# A nanobody against a TlpA family protein disulfide reductase

The target was a TlpA family protein disulfide reductase from Pseudomonadota.

Target sequence: MNLNSRKCLLILLLTLAVPNASALSKLAIGDIPPNYLGEDSEGLDVNLTDHKGKIVIISFWASWCAPCLKELPMLEDIQARLGKEKINVIAVNFKESRKQYRHIKRKLSALALTLTHDKRGLLGSKFGVEGIPHLFIVGRKGTLIYQSVGYGDSSRKKIVTILNQELSS

Starting nanobody, numbered sequentially along its chain: QVQLQESGGGLVQAGGSLRLSCAASGTTLSKYPNGWYRQAPGKEREFVATIFRDGSTNYADSVKGRFTISRDNAKNTVYLQMNSLKPEDTAVYYCAVGPVLLDEDGYWGQGTQVTVSS

Predicted starting complex, target first:
Amino acid sequence: MNLNSRKCLLILLLTLAVPNASALSKLAIGDIPPNYLGEDSEGLDVNLTDHKGKIVIISFWASWCAPCLKELPMLEDIQARLGKEKINVIAVNFKESRKQYRHIKRKLSALALTLTHDKRGLLGSKFGVEGIPHLFIVGRKGTLIYQSVGYGDSSRKKIVTILNQELSS
Amino acid sequence: QVQLQESGGGLVQAGGSLRLSCAASGTTLSKYPNGWYRQAPGKEREFVATIFRDGSTNYADSVKGRFTISRDNAKNTVYLQMNSLKPEDTAVYYCAVGPVLLDEDGYWGQGTQVTVSS
């Protein structure tokens, strides 16, 4: 006896709610970021807890990254205008060899930024960094208030807007 | 309809002093950061000094120890005391009020000329 299988077509209503791409930024707005940011040029540890009550900008960059090299002078200008009592910029060199880092650090010696080195990318991994530049802004309460990947024409304005909001609160 | 009026510029010999004033109307200076900027001929406008809402200050390295920014809230006026002036301080000086970082959205005065002769 033949069964009529008119029910077989209902199975194909598969939702295509595809998860996002493989960008795995583990940090969300409001999180407490990793504390250790590497060693400065004098070999001293750089920690977020050294900057309590201040805004901290953390930017992951590399010497081959043209947008990164445009971002760094802009961040220095912001730090200079606000002063180090209000804000500190930590520029973390991402996954370059010691020789490459020493070379570019010497070329950037005129910038008044704190430079650290993430040679193996371990710091970047804890922050969820995959593409650069990757910028994080930590508010005066020690939590993440902003992050972005890339640098372009609107980046300064977005950063300034976040900083103005934080300093007004 | 914020208006900023700079005054106190002029010609002075090197080593001399000037005090710039910026009187504001249409805004309350003590609610916002106030700043001084300068522009020499053929150069980009550069930061000189900021006074923040809480009264703390910040200076460009080139003027630190020689220039002092202050604010008189009762007169709604911000000042720049300039001591030990040098020829390289020659510029048009602008006062500004607005967002902390003084992007294009802030308010600027028309400027006052400072000329330092050797």

All structures were computed, and every change in binding reflects a prediction for the modelled interface rather than a measurement.

## The CDR2 and CDR3 contacts

The first mutant of the nanobody, F52N with L101V, was predicted to be a far weaker binder than the starting design. In CDR2, F52 had rested against target L82 and K86, while L101 in CDR3 had covered target I78, L82, V160 and L163. The mutant could not be placed reliably. Both substitutions removed nonpolar surface, a plausible cause, but their effects could not be separated.

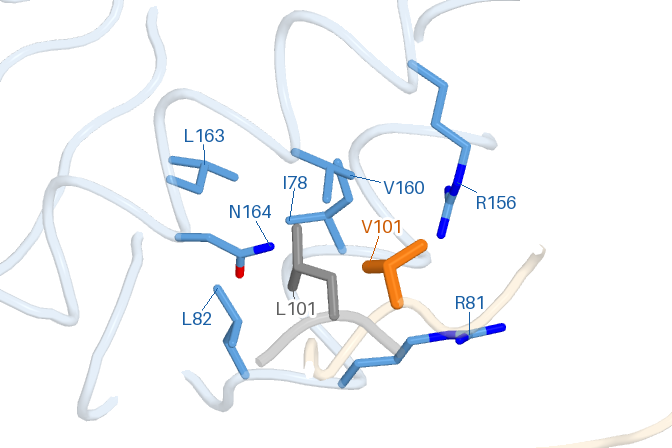
L101V overlaid on the earlier design's pose near target I78, L82, V160 and L163, with the old side chain gray, the new one orange and target residues blue. Dashes in these pictures mark polar contacts in a single prediction; the text counts only contacts that most of the models share.

Next came N58G with P99L, which gave a much looser predicted binder. N58 in CDR2 had hydrogen-bonded to the backbone of target A80 and R81, and P99 in CDR3 had only grazed target N164. No dependable pose emerged. Glycine has no side chain to make those bonds, and replacing proline may also have reshaped CDR3.

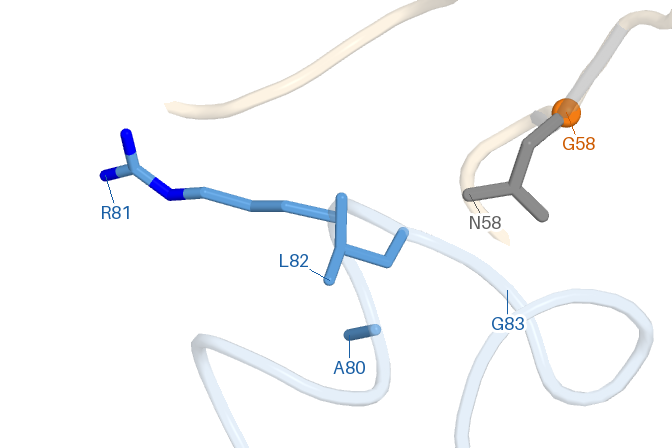
N58G overlaid on the earlier design's pose beside target A80, R81 and L82.

With F52Y and D54N, the nanobody was expected to bind far less tightly. Tyrosine added a hydroxyl to the ring that lay against target L82 and K86, while asparagine removed the charge behind the salt bridge from D54 to K86. Either could have mattered, and the modelled complex was too uncertain to say.

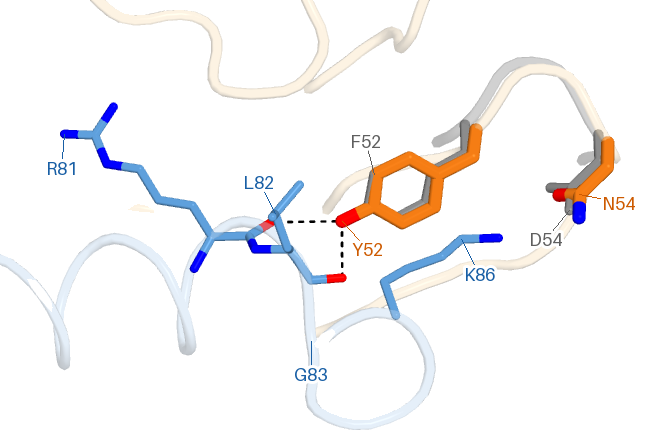
F52Y and D54N near target L82 and K86.

For P99Y with D103Y, the predicted consequence was a large loss. D103 in CDR3 had formed a salt bridge with target R156 and leaned on V160. Tyrosine could not supply that charge, and a second bulky ring replaced the loop's proline. The mutant found no convincing position on the target.

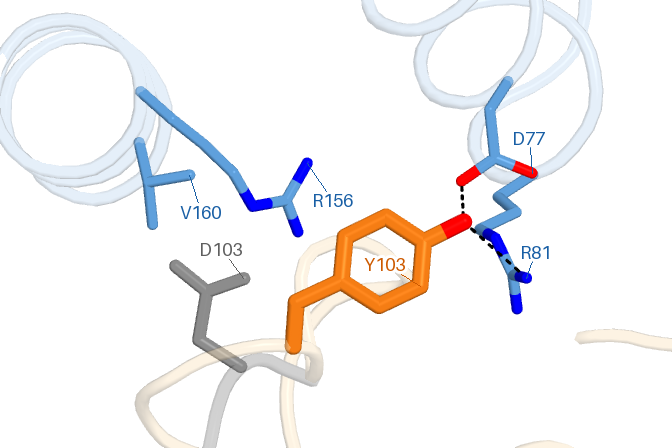
D103Y among target D77, R81, R156 and V160.

The F52L and D54E mutant was a far weaker binder in the model, with no reliable pose. Both substitutions were conservative, yet leucine lacked the flat ring that had met target L82 and K86, and glutamate carried its charge one carbon farther out. The starting design remained the current lead.

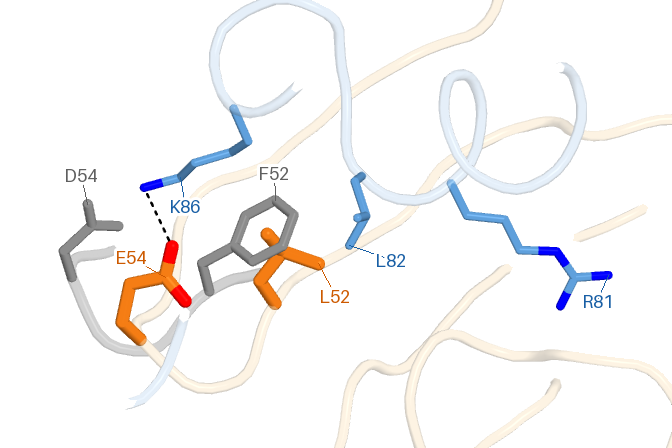
F52L and D54E beside target R81, L82 and K86.

## CDR1 and the later part of CDR3

P33D produced a much tighter predicted binder and became the current lead. Neither proline nor aspartate at this CDR1 position made a lasting contact with the target, so the contacts did not explain the gain. An effect on loop shape or overall charge was possible, but remained conjecture.

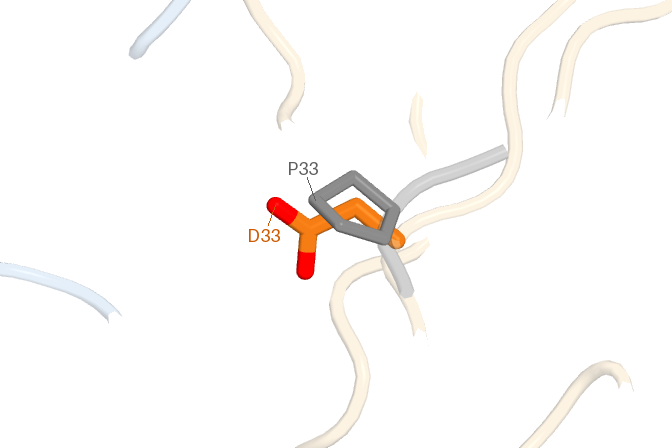
P33D, with no target residue near enough to be drawn.

With L102F and E104Y in CDR3, the nanobody was expected to bind far more tightly than the current lead, and both were carried forward. E104 had only brushed target K157, whereas Y104 lay against both K157 and V160. F102 lightly touched target R81, where leucine had made no persistent contact. Elsewhere, framework Y37 gained packing against target R81 and D103 against V160, while L101 lost target I78. An aromatic ring suits the hydrocarbon stem of lysine and a neighboring valine, but neither substitution was tested alone.

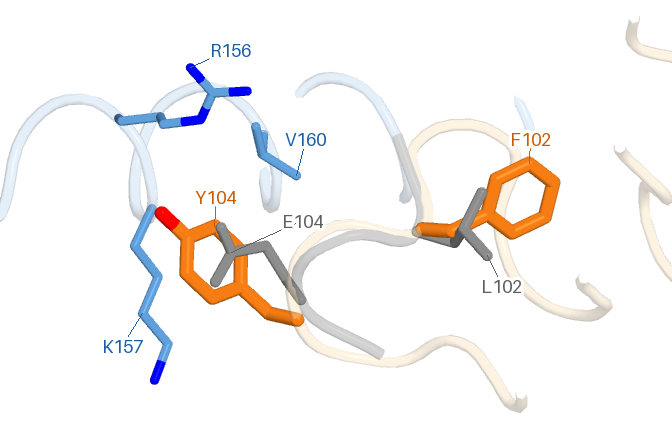
E104Y and L102F, shown with target R156, K157 and V160.

## Around target L82, K86 and the C-terminal helix

For F52L alone, the prediction was a large loss against the current lead. Leucine still reached target K86 but no longer L82. Nearby contacts shifted: binder F47 met target A80, T50 bonded to the R81 backbone, and N58 packed against R81 but lost its bond to A80. Binder D103 also left target V160. The phenylalanine ring therefore seemed to help seat the whole interface.

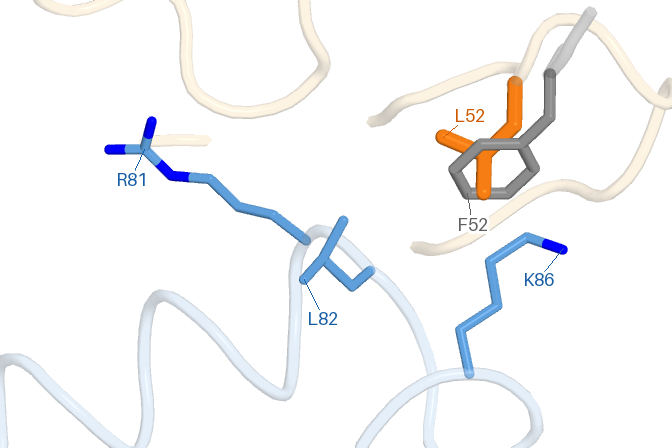
F52L near target R81, L82 and K86.

The V100H mutant was predicted to be about as effective a binder as the current lead, and was not kept. V100 in CDR3 had packed against target L82 and L167 and bonded through its backbone to N164. Histidine gave up L82, retained the other two, and added hydrogen bonds to target S168 and the L167 backbone. The salt bridge from binder D54 to target K86 disappeared, so gains and losses may have cancelled.

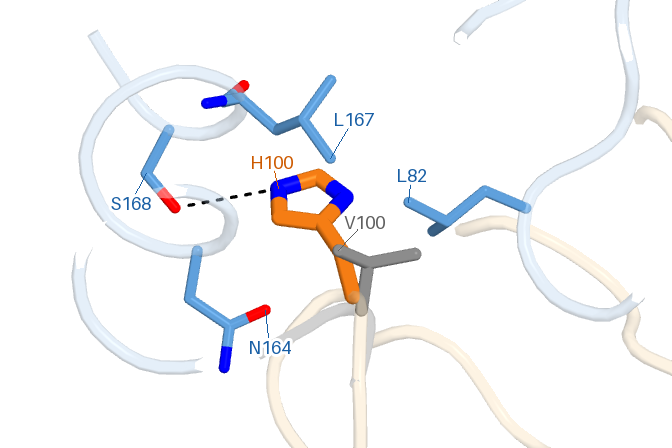
V100H among target L82, N164, L167 and S168.

V100G with L101Y gave a much looser predicted binder. Glycine merely skimmed target L82 and N164. Tyrosine reached target I78 and kept L82 and V160, but lost the packing that L101 had made on R81 and L163. Both positions lost their backbone hydrogen bonds to N164, and binder D103 left target V160. The larger ring may have displaced the loop, although this pair alone could not establish that.

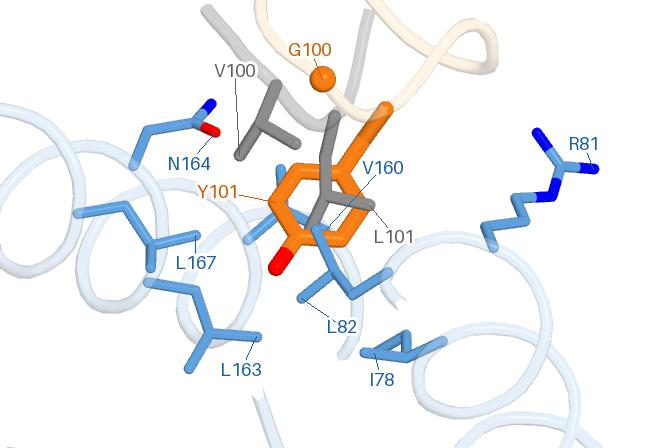
L101Y and V100G facing target I78, L82, V160, L163 and N164.

With R53N in CDR2, the nanobody was expected to bind far less tightly. Arginine had rested against target S168, while the shorter asparagine made no stable contact, and binder D103 again lost target V160. Reach probably mattered, though one contact seemed too little to account for so large a drop.

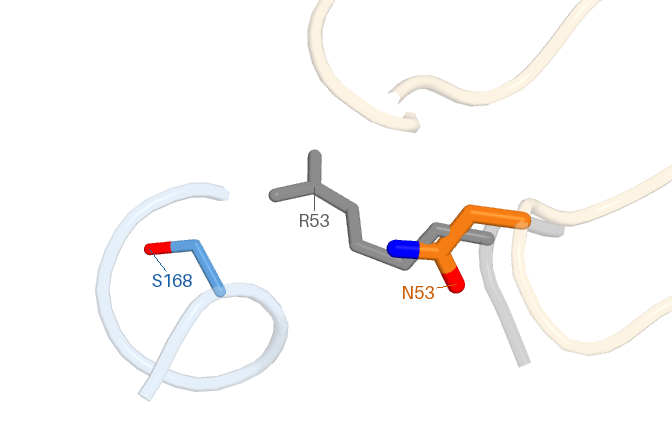
R53N and target S168.

For F52E, the predicted consequence was a large loss. Glutamate might in principle have paired with target K86, but no trustworthy pose formed. The likely problem was placing a charge where a ring had covered the nonpolar side chain of target L82.

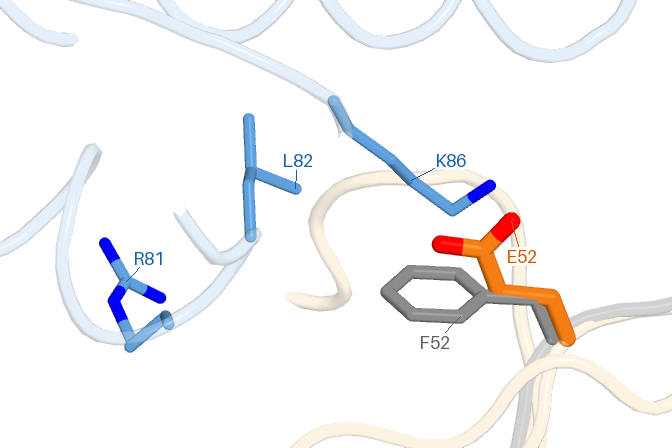
F52E overlaid on the earlier design's pose near target R81, L82 and K86.

The F52Y and R53V mutant was a far weaker binder in the model and could not be positioned with confidence. It altered the ring against target L82 and K86 and shortened the side chain that had reached S168. Since R53N alone had been costly, losing arginine might have sufficed, which left the effect of tyrosine unresolved.

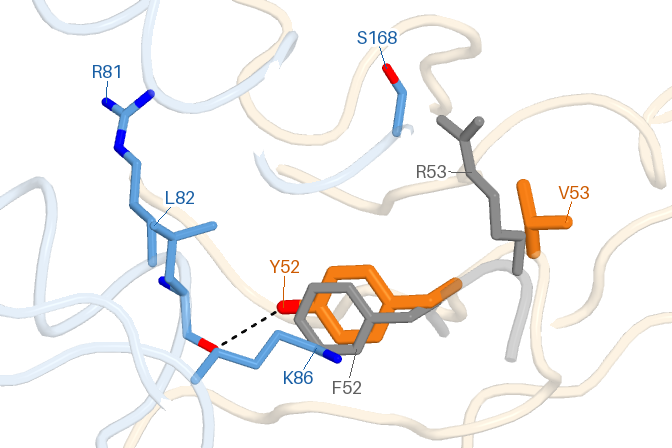
F52Y and R53V with target L82, K86 and S168.

## CDR2 position 56 and CDR3 positions 100 to 104

S56H with D103I gave a much looser predicted binder, without a dependable pose. S56 in CDR2 had only lightly touched target K86 in the current lead, whereas D103 had formed salt bridges with both R81 and R156. Isoleucine might have suited nearby target V160, but could not pair with either arginine. Crowding by histidine may also have contributed.

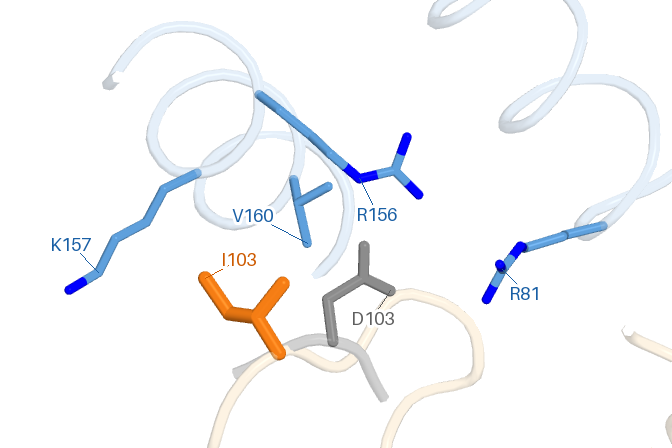
D103I among target R81, R156, K157 and V160.

With V100I and Y104H, the nanobody was expected to bind far less tightly. Isoleucine kept the packing on target L82 and L167 but lost the backbone bond to N164. Histidine made no lasting contact where Y104 had covered target K157 and V160. Binder L101 regained target I78, while D103 lost V160. The smaller, more polar ring plausibly suited that patch poorly, though isoleucine could have shared the blame.

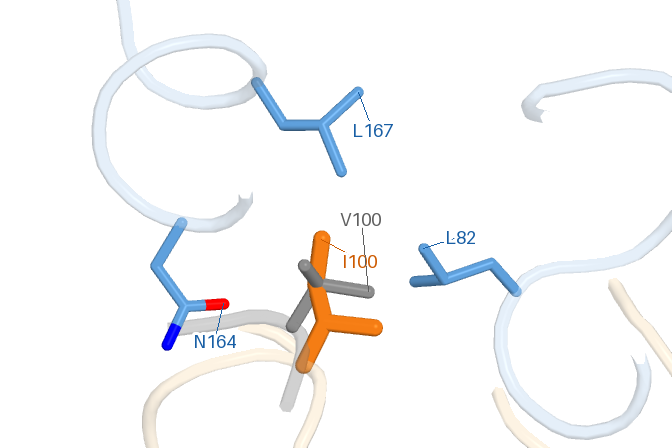
V100I beside target L82, N164 and L167.

For Y104F, the prediction was essentially no difference, and the current lead stayed. Phenylalanine preserved the packing on target K157 and V160 and also reached R156. This suggested that the ring did the work at position 104 and the hydroxyl was dispensable.

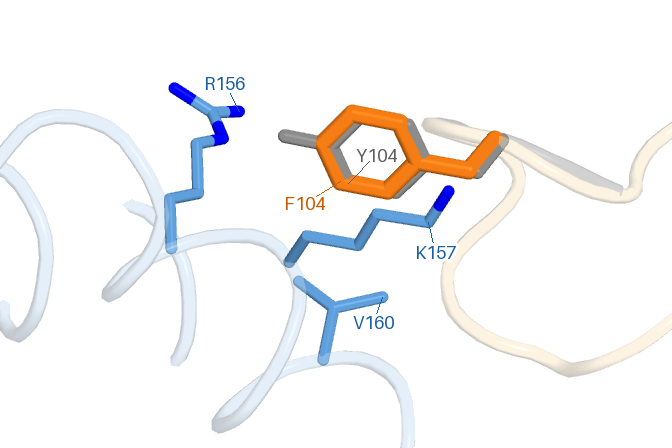
Y104F beside target R156, K157 and V160.

The S56A and V100G mutant was predicted to be a stronger binder and became the current lead. Alanine, like serine, only grazed target K86. Glycine surrendered the packing on target L82 and L167 but kept the backbone bond to N164, and binder L101 regained target I78. A more flexible loop may have let that leucine settle in, although S56A could also have helped. Since glycine was tolerated here, L101Y became the likelier cause of the earlier V100G mutant's loss.

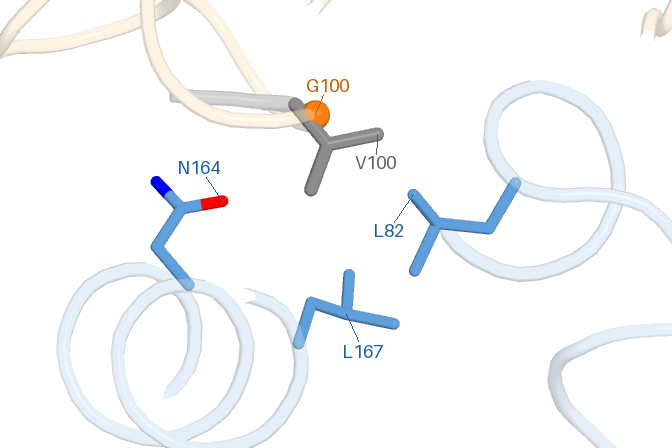
V100G near target L82, N164 and L167.

F102H with Y104F gave a much looser predicted binder than the current lead, with no reliable pose. F102 had only brushed target R81, while Y104 had covered K157 and V160. Because Y104F had been neutral in the previous lead, suspicion fell on F102H. The slight contact at position 102 did not explain such a loss, so its ring may have supported the loop's shape.

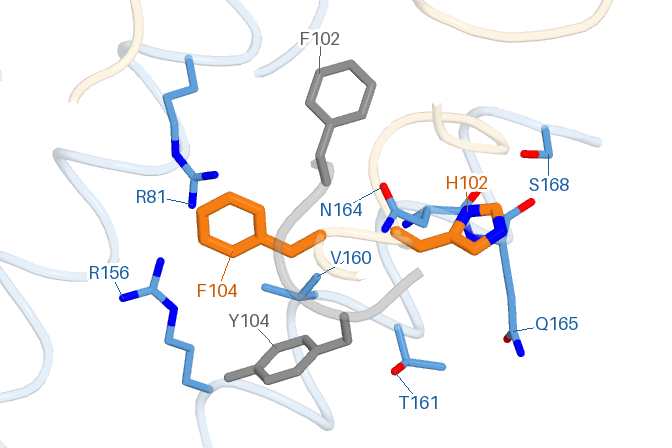
Y104F and F102H overlaid on the earlier design's pose, with target R81, R156, V160 and N164.

## The assembled interface

The best design carried P33D, S56A, V100G, L102F and E104Y. It had a confidently modelled interface and was predicted to bind far more tightly than the starting nanobody.

Final sequence: QVQLQESGGGLVQAGGSLRLSCAASGTTLSKYDNGWYRQAPGKEREFVATIFRDGATNYADSVKGRFTISRDNAKNTVYLQMNSLKPEDTAVYYCAVGPGLFDYDGYWGQGTQVTVSS

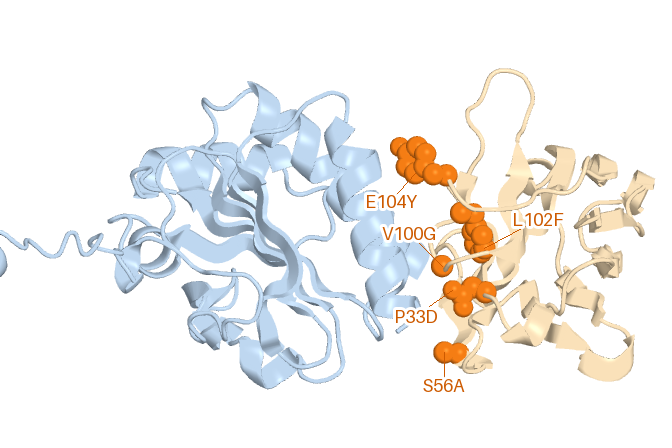
The whole final complex, with the target pale blue, the nanobody pale orange and side chains that differ from the start as orange spheres.

The predictions favored a binder that covered the target's nonpolar helical patch and paired acids with the basic residues around it. Leucine at binder position 101 spanned target I78, R81, L82, V160 and L163. Phenylalanine at 52 covered target L82 and K86, and tyrosine or phenylalanine at 104 lay on K157 and V160. Binder D103 paired with target R81 and R156, and D54 with K86, although the neutral V100H mutant had managed without the latter bridge.

Further support came from binder Y37 and F47 against target R81, N58 bonding to the A80 and R81 backbone, and the long R53 reaching S168. At binder position 100, the backbone bond to target N164 seemed to matter more than side-chain packing. The predictions also favored D33, F102 alongside Y104, and A56 alongside G100, for reasons the contacts only partly revealed.

The clearest changes to avoid were leucine or glutamate at binder position 52 and asparagine at 53, each predicted to be costly alone. Resizing L101, removing the charge of D103, replacing D54, N58 or P99, and placing histidine at 56, 102 or 104 were also disfavored, but only in double mutants, so those warnings were less certain.